The target was an HTH HARE-type domain-containing protein from the Bacteroidota/Chlorobiota group.

Target sequence: MPPKIQLQHPLGKKAISMEKDKYETLKNAVLNFLMAKGESTHTEILQSITEDFKKNKVKFAGSVEWHLEWIKLDMEAKKEIKRIGKSPIKFTML

Starting minibinder sequence: NRELLRSILEDIMEIQSELGLEDGSFEAIAAVDDDVPEKTVIKRIRRLLRRLLRIIRRRGGRVSSKTRRRFYAARRRFINNFGDNDDD

Backbone model:
Amino acid sequence: MPPKIQLQHPLGKKAISMEKDKYETLKNAVLNFLMAKGESTHTEILQSITEDFKKNKVKFAGSVEWHLEWIKLDMEAKKEIKRIGKSPIKFTML
Amino acid sequence: NRELLRSILEDIMEIQSELGLEDGSFEAIAAVDDDVPEKTVIKRIRRLLRRLLRIIRRRGGRVSSKTRRRFYAARRRFINNFGDNDDD
Repeated sequence: MPPKIQLQHPLGKKAISMEKDKYETLKNAVLNFLMAKGESTHTEILQSITEDFKKNKVKFAGSVEWHLEWIKLDMEAKKEIKRIGKSPIKFTML
Repeated sequence: NRELLRSILEDIMEIQSELGLEDGSFEAIAAVDDDVPEKTVIKRIRRLLRRLLRIIRRRGGRVSSKTRRRFYAARRRFINNFGDNDDD
């Protein structure tokens, strides 16, 4: 049975459990993108990760965007990224 | 109202997880975190709630009481604030 990680929510709400390999794959992609690009919108992060997965033939089961939403909340709760600005909101590494 | 819409979307996504619907057919709406018009976000969330309602009704007793209550609470909160029809 594949191991799962319980994700956190920045406001203490219940979050999902995610397969550990999905979590690590997607979180590393987010970190690599933000380290290279700097502050970015959700759409920019999603588009870059989707293109990278296609280019590198990464097999990701399920919706990348659905999982990305939860991963961003978890990383915010863990103080790894934060939201900044408005119109649009951007995410940056802490 | 973006904070309320985000809260409802997060409840929807939690319900999707409880029902095993994490695949691409119920993708989250990225627009809540971007500067997409609020009316567009409302319309998309309304569509998601309608799709979930069909699934919950079709599954009937196979949906736990907790998941059913969460869904109808989220739906009621959405309708009370934004209505059941798209705004003009």

All structures and effects on binding described here came from computational prediction, not from measurement at the bench.

The p.Arg6Glu swap was predicted to destabilize the complex severely. In the starting design, Arg6 of binder helix 1 lay near the like charge of target Arg83. An acid might have seemed a better partner, but the mutant could not be placed reliably on the target, leaving no contacts to explain the loss. The starting design remained the baseline.

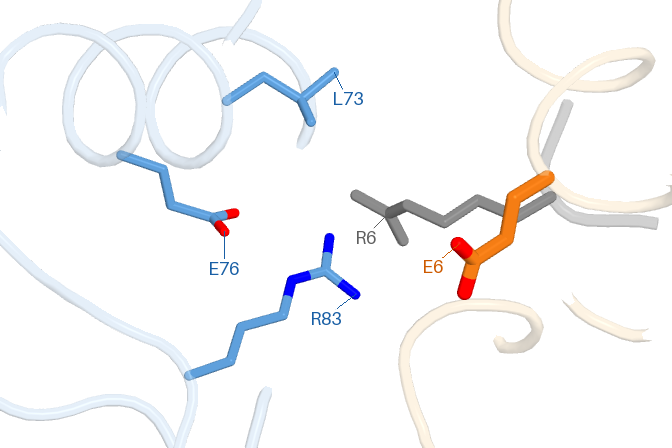
The p.Arg6Glu swap, with the old side chain in gray, the new one in orange, and target Leu73, Glu76 and Arg83 in blue. These views use one predicted model apiece and draw its polar contacts as dashes; some don't hold up in repeat predictions, and the text doesn't count them.

With p.Asp33His present, the binder's modelled hold tightened greatly. Asp33, in helix 2, had formed a salt bridge with target Arg83 but sat close to the negative charge of target Glu69. Histidine instead packed against target His42 and Glu69 and hydrogen-bonded to Glu69 and Lys72. Replacing repulsion with a hydrogen bond probably outweighed the lost bridge. Elsewhere, binder Ser7 gained hydrogen bonds to target Lys13, and binder Glu10 settled against target Trp70. This mutant became the baseline.

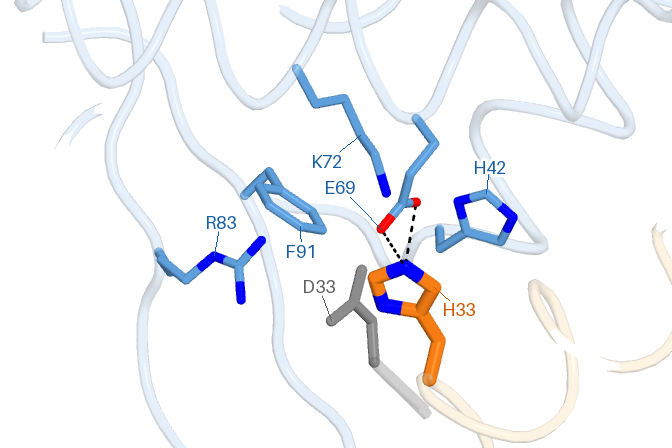
The p.Asp33His swap among target His42, Glu69, Lys72, Arg83 and Phe91.

The p.Phe26Asp change helped predicted binding by a wide margin. Phe26, in binder helix 2, had only rested against target Ser63, whereas aspartate hydrogen-bonded to it. A polar partner apparently suited that serine well enough to offset the nearby like charge of target Glu65. Binder Glu22 also gained a salt bridge to target Lys22, although binder Asp34 lost its hydrogen bond to target Thr43. The swap was carried forward.

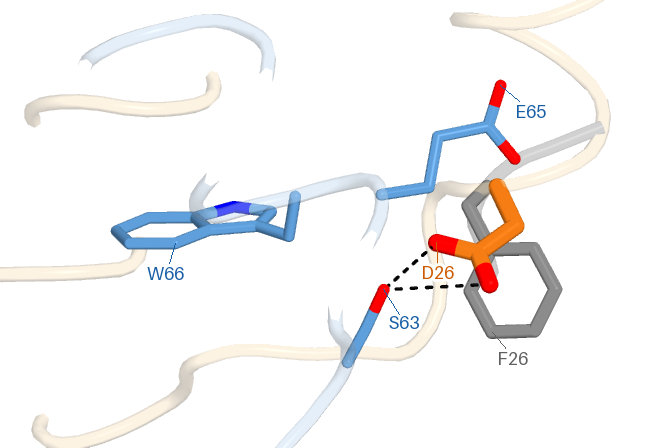
The p.Phe26Asp swap beside target Ser63, Glu65 and Trp66.

Computed binding under p.Lys43Arg was preserved. Neither basic side chain made a lasting contact with the target from this site in binder helix 3, and the baseline kept its lysine.

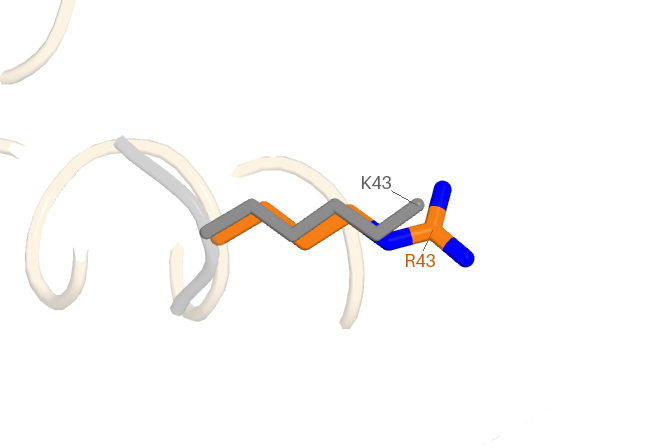
The p.Lys43Arg swap, with no target residue near enough to draw.

The p.Ala30Gly mutant was judged inconsequential for predicted binding. Ala30, in binder helix 2, only grazed target Glu65, as did glycine, so the methyl group seemed to contribute little. Alanine stayed.

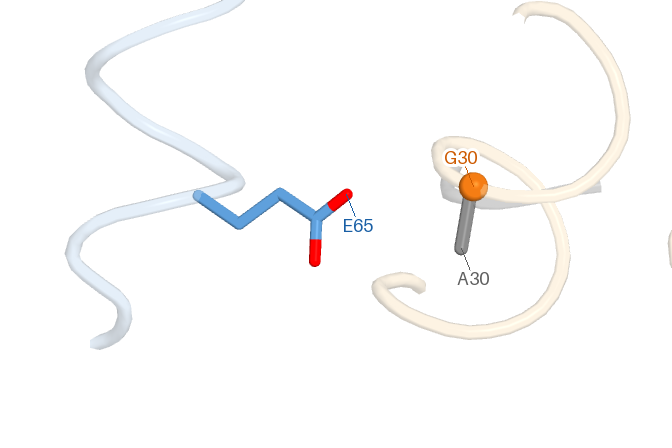
The p.Ala30Gly swap next to target Glu65.

The outcome of p.Glu14Asp was a strongly destabilized model of the complex. From binder helix 1, Glu14 had lain along target loop residues Lys14, Ala15 and Ile16 and formed a salt bridge with that lysine. The mutant gave no trustworthy bound arrangement. Since aspartate keeps the charge but is one methylene shorter, reach probably mattered here. The swap was dropped.

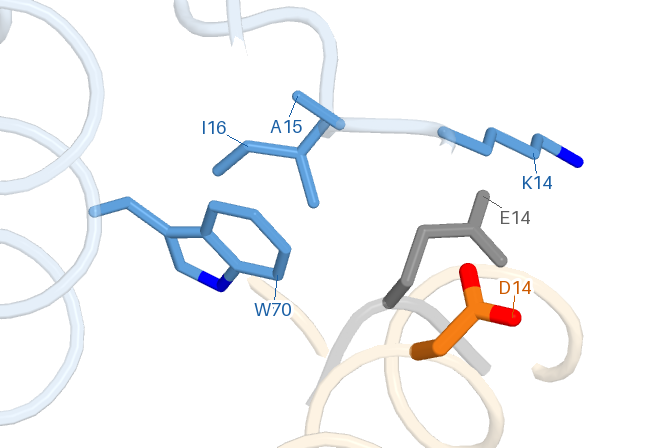
The p.Glu14Asp swap with target Lys14, Ala15, Ile16 and Trp70.

Once p.Leu48Pro was in place, the predicted hold tightened. Neither residue at this site in binder helix 3 consistently touched the target. Elsewhere, binder Ala30 gained a backbone hydrogen bond to target Glu65 and binder His33 met target Phe91, while binder Gln16 lost its packing against target Trp66 and binder Glu22 its hydrogen bond to target His67. Proline usually disrupts helices and may have shifted the fold, but the contacts did not clearly explain the gain. The swap joined the baseline.

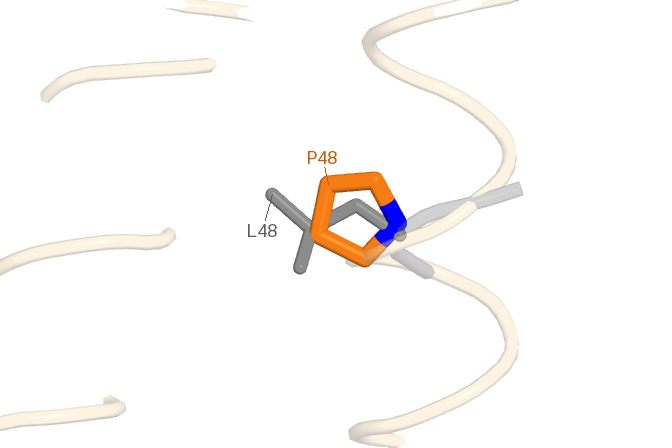
The p.Leu48Pro swap, too far from the target for any of its residues to appear.

The p.Asp23Arg change was neutral for modelled binding. Asp23, in a binder loop, had brushed target Ser63 and Trp66. Arginine leaned on target Gly62, while the bond from binder Ala30 to target Glu65 disappeared. The site seemed indifferent to charge, and the baseline stood.

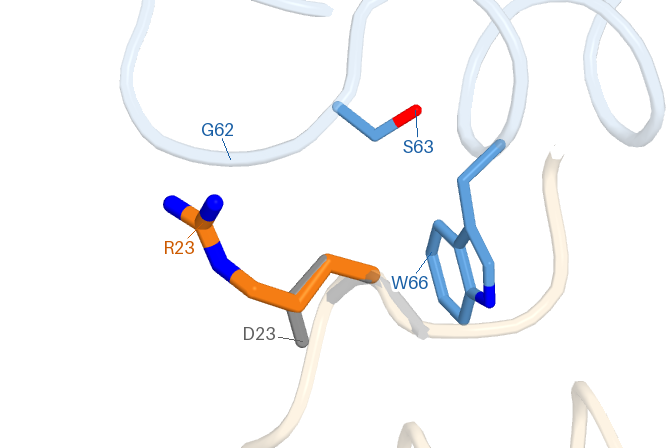
The p.Asp23Arg swap near target Gly62, Ser63 and Trp66.

Under p.Asp26Glu, expected binding was maintained. The longer acid still hydrogen-bonded to target Ser63 and packed against target Glu65, suggesting that either carboxylate could serve. Binder Glu22 and Ala30 lost backbone hydrogen bonds, and binder Asp35 gained contact with target Ser87. Aspartate was retained.

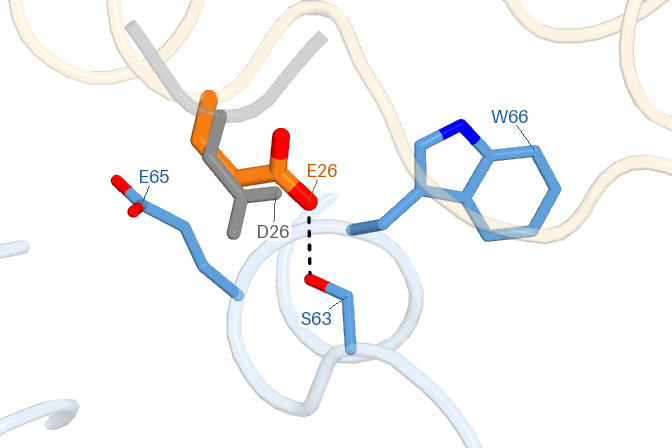
The p.Asp26Glu swap alongside target Ser63, Glu65 and Trp66.

For p.Arg70Gly, the computed verdict was no real change. Arg70, in binder helix 4, had rested on target Lys14. Glycine gave up that contact, and binder Glu14 drew away from target Ala15. Both contacts appeared dispensable, but the swap was not adopted.

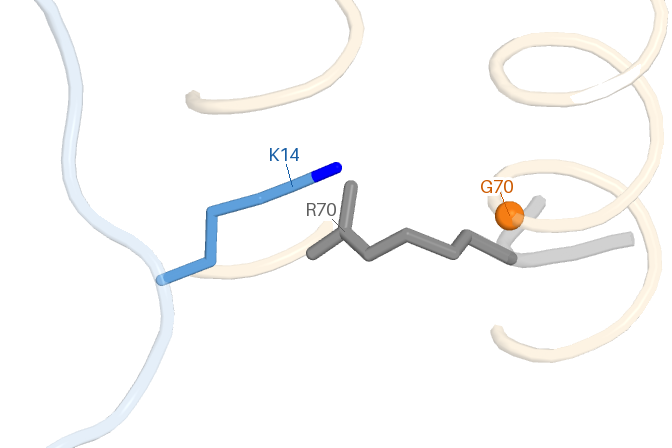
The p.Arg70Gly swap and target Lys14.

The p.Ser17Asp swap left the predicted stability of the complex about the same. Like serine, aspartate at this binder helix 1 site fitted against target Ile16 and Trp66. It added a hydrogen bond to the backbone of the target's own Ser17, without evident benefit. The baseline was unchanged.

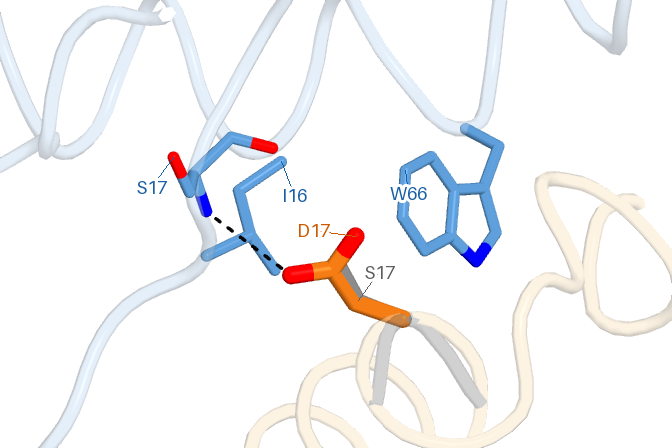
The binder's p.Ser17Asp swap facing target Ile16, Ser17 and Trp66.

With p.Ser7Glu, the modelled grip held. Ser7, in binder helix 1, had hydrogen-bonded to target Lys13 through both backbone and side chain. Glutamate hardly met that lysine despite its complementary charge, so those bonds were probably not essential. Serine stayed in the baseline.

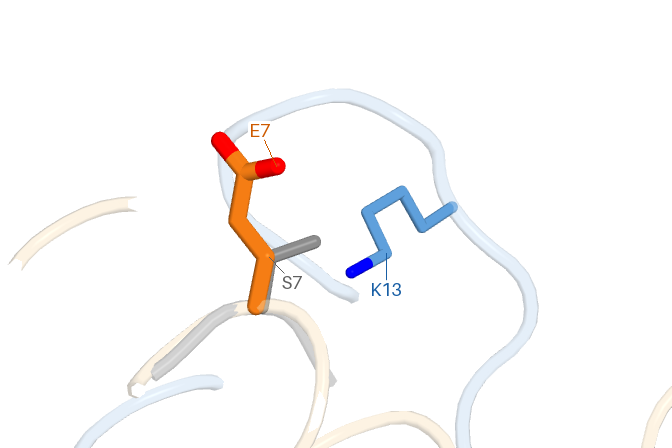
The p.Ser7Glu swap beside target Lys13.

The p.Met13Ile change hurt predicted binding badly. Met13, in binder helix 1, had nestled against Trp66, Glu69 and Trp70 on a target helix. Isoleucine kept the tryptophans but missed Glu69, and binder Asp11 lost its salt bridge to target Lys13. A shorter, branched side chain probably could not follow this surface as flexible methionine did. The swap was rejected.

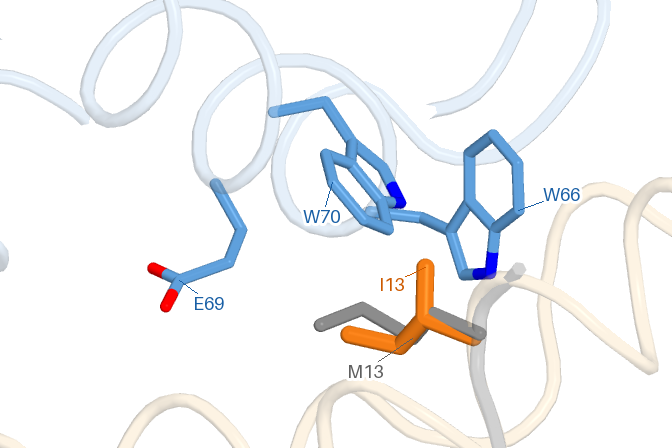
The p.Met13Ile swap against target Trp66, Glu69 and Trp70.

Binding under p.His33Gln was predicted to be preserved. Glutamine retained the packing against target His42 and the hydrogen bond to target Glu69. It lost target Lys72 and Phe91 but formed a backbone-to-backbone hydrogen bond with target Ile89. A ring thus seemed unnecessary, though histidine remained in the baseline.

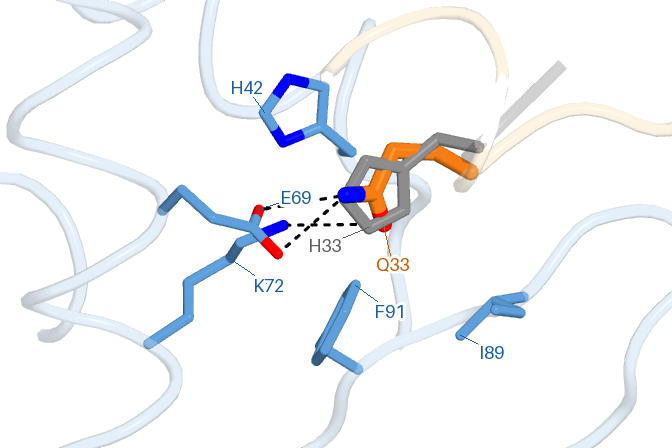
The p.His33Gln swap among target His42, Glu69, Lys72, Ile89 and Phe91.

The p.His33Trp mutant also proved inconsequential in the model. Tryptophan spread across target His42, Glu69, Arg83, Ile89 and Phe91 and still hydrogen-bonded to Glu69. The broader contact brought no advantage, suggesting that an uncharged hydrogen-bond donor mattered more than size. The swap was not kept.

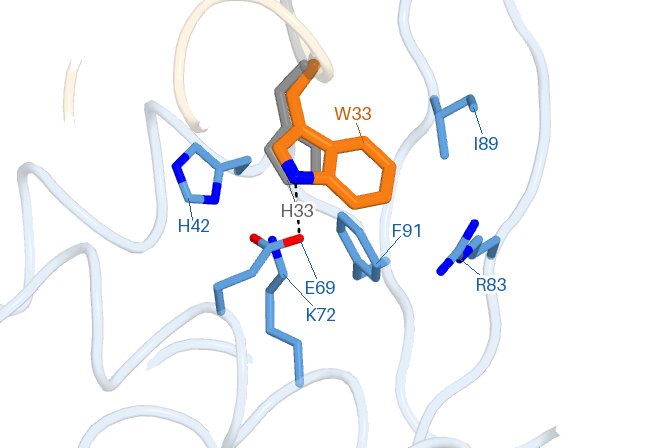
The p.His33Trp swap with target His42, Glu69, Lys72, Arg83, Ile89 and Phe91.

The p.Met13Ser swap sharply destabilized the computed complex. Serine hydrogen-bonded to target Trp66 and Trp70 but packed only against Trp70. As with isoleucine, contact with target Glu69 vanished, and the polar bonds apparently could not replace a long nonpolar side chain. Methionine was retained.

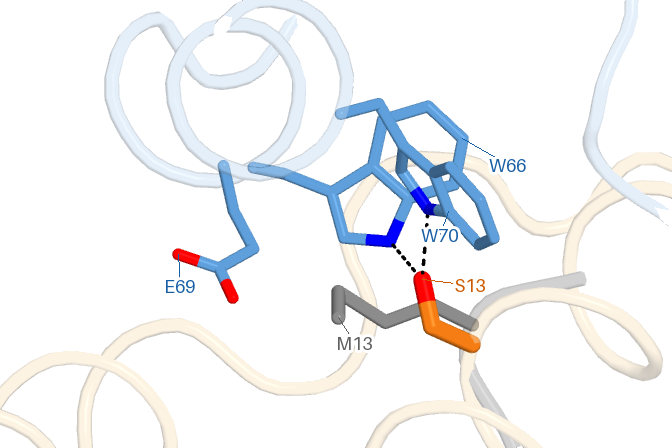
The p.Met13Ser swap facing target Trp66, Glu69 and Trp70.

With p.Glu22Asn present, the predicted hold loosened greatly. From its binder loop, Glu22 had made a salt bridge to target Lys22, shared a backbone hydrogen bond with target Ser63, and lain against target Trp66 and His67. Asparagine kept only Trp66, and binder Glu14 slipped off target Ala15 and Ile16. Lost charge, lost length or both could have been responsible. The baseline stood.

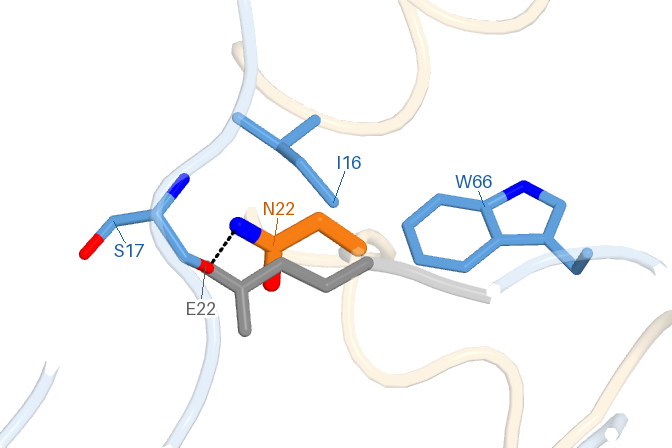
The p.Glu22Asn swap, with the old binder superimposed on the new pose, near target Ile16, Ser17 and Trp66.

The p.Ser17Met change hurt modelled binding. Methionine still touched target Ile16 and Trp66, but binder Glu14 lost its packing against target Ala15 and Ile16, and binder Ser7 lost its backbone bond to target Lys13. Since aspartate had been tolerated, the larger side chain may have pushed the target loop away from helix 1. The swap was discarded.

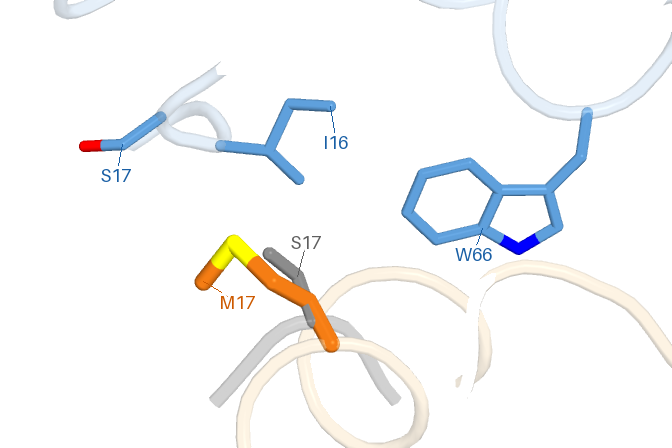
The binder's p.Ser17Met swap beside target Ile16, Ser17 and Trp66.

The best design overall was p.Phe26Asp/p.Asp33His/p.Leu48Pro, which ranked far above the start and had a confidently predicted interface.

Final sequence: NRELLRSILEDIMEIQSELGLEDGSDEAIAAVHDDVPEKTVIKRIRRPLRRLLRIIRRRGGRVSSKTRRRFYAARRRFINNFGDNDDD

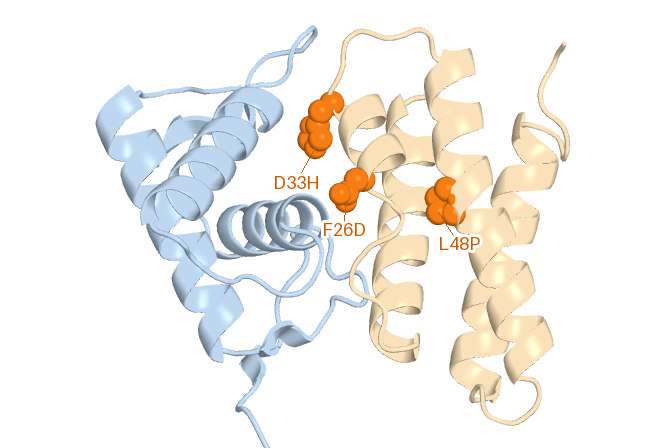
The whole final complex, with the target in pale blue, the binder in pale orange, and side chains that differ from the start as orange spheres.

Against this target, the predictions favored a long, flexible, nonpolar methionine at binder position 13, lying across target Trp66, Glu69 and Trp70. They also favored glutamates at binder positions 14 and 22, reaching target Lys14 and Lys22 respectively. Every shorter replacement tried at these three sites was costly. Binder position 17 suited a compact residue, serine or aspartate, against target Ile16 and Trp66.

On binder helix 2, the models preferred a hydrogen-bond acceptor for target Ser63 at position 26, either aspartate or glutamate. At position 33 they preferred a donor for target Glu69, with histidine, glutamine and tryptophan about equal. Proline at binder position 48 was favored for unclear reasons, while positions 7, 23, 30, 43 and 70 tolerated the swaps tried. The predictions argued against phenylalanine at binder position 26, aspartate at 33, methionine's bulk at 17, and glutamate in place of Arg6.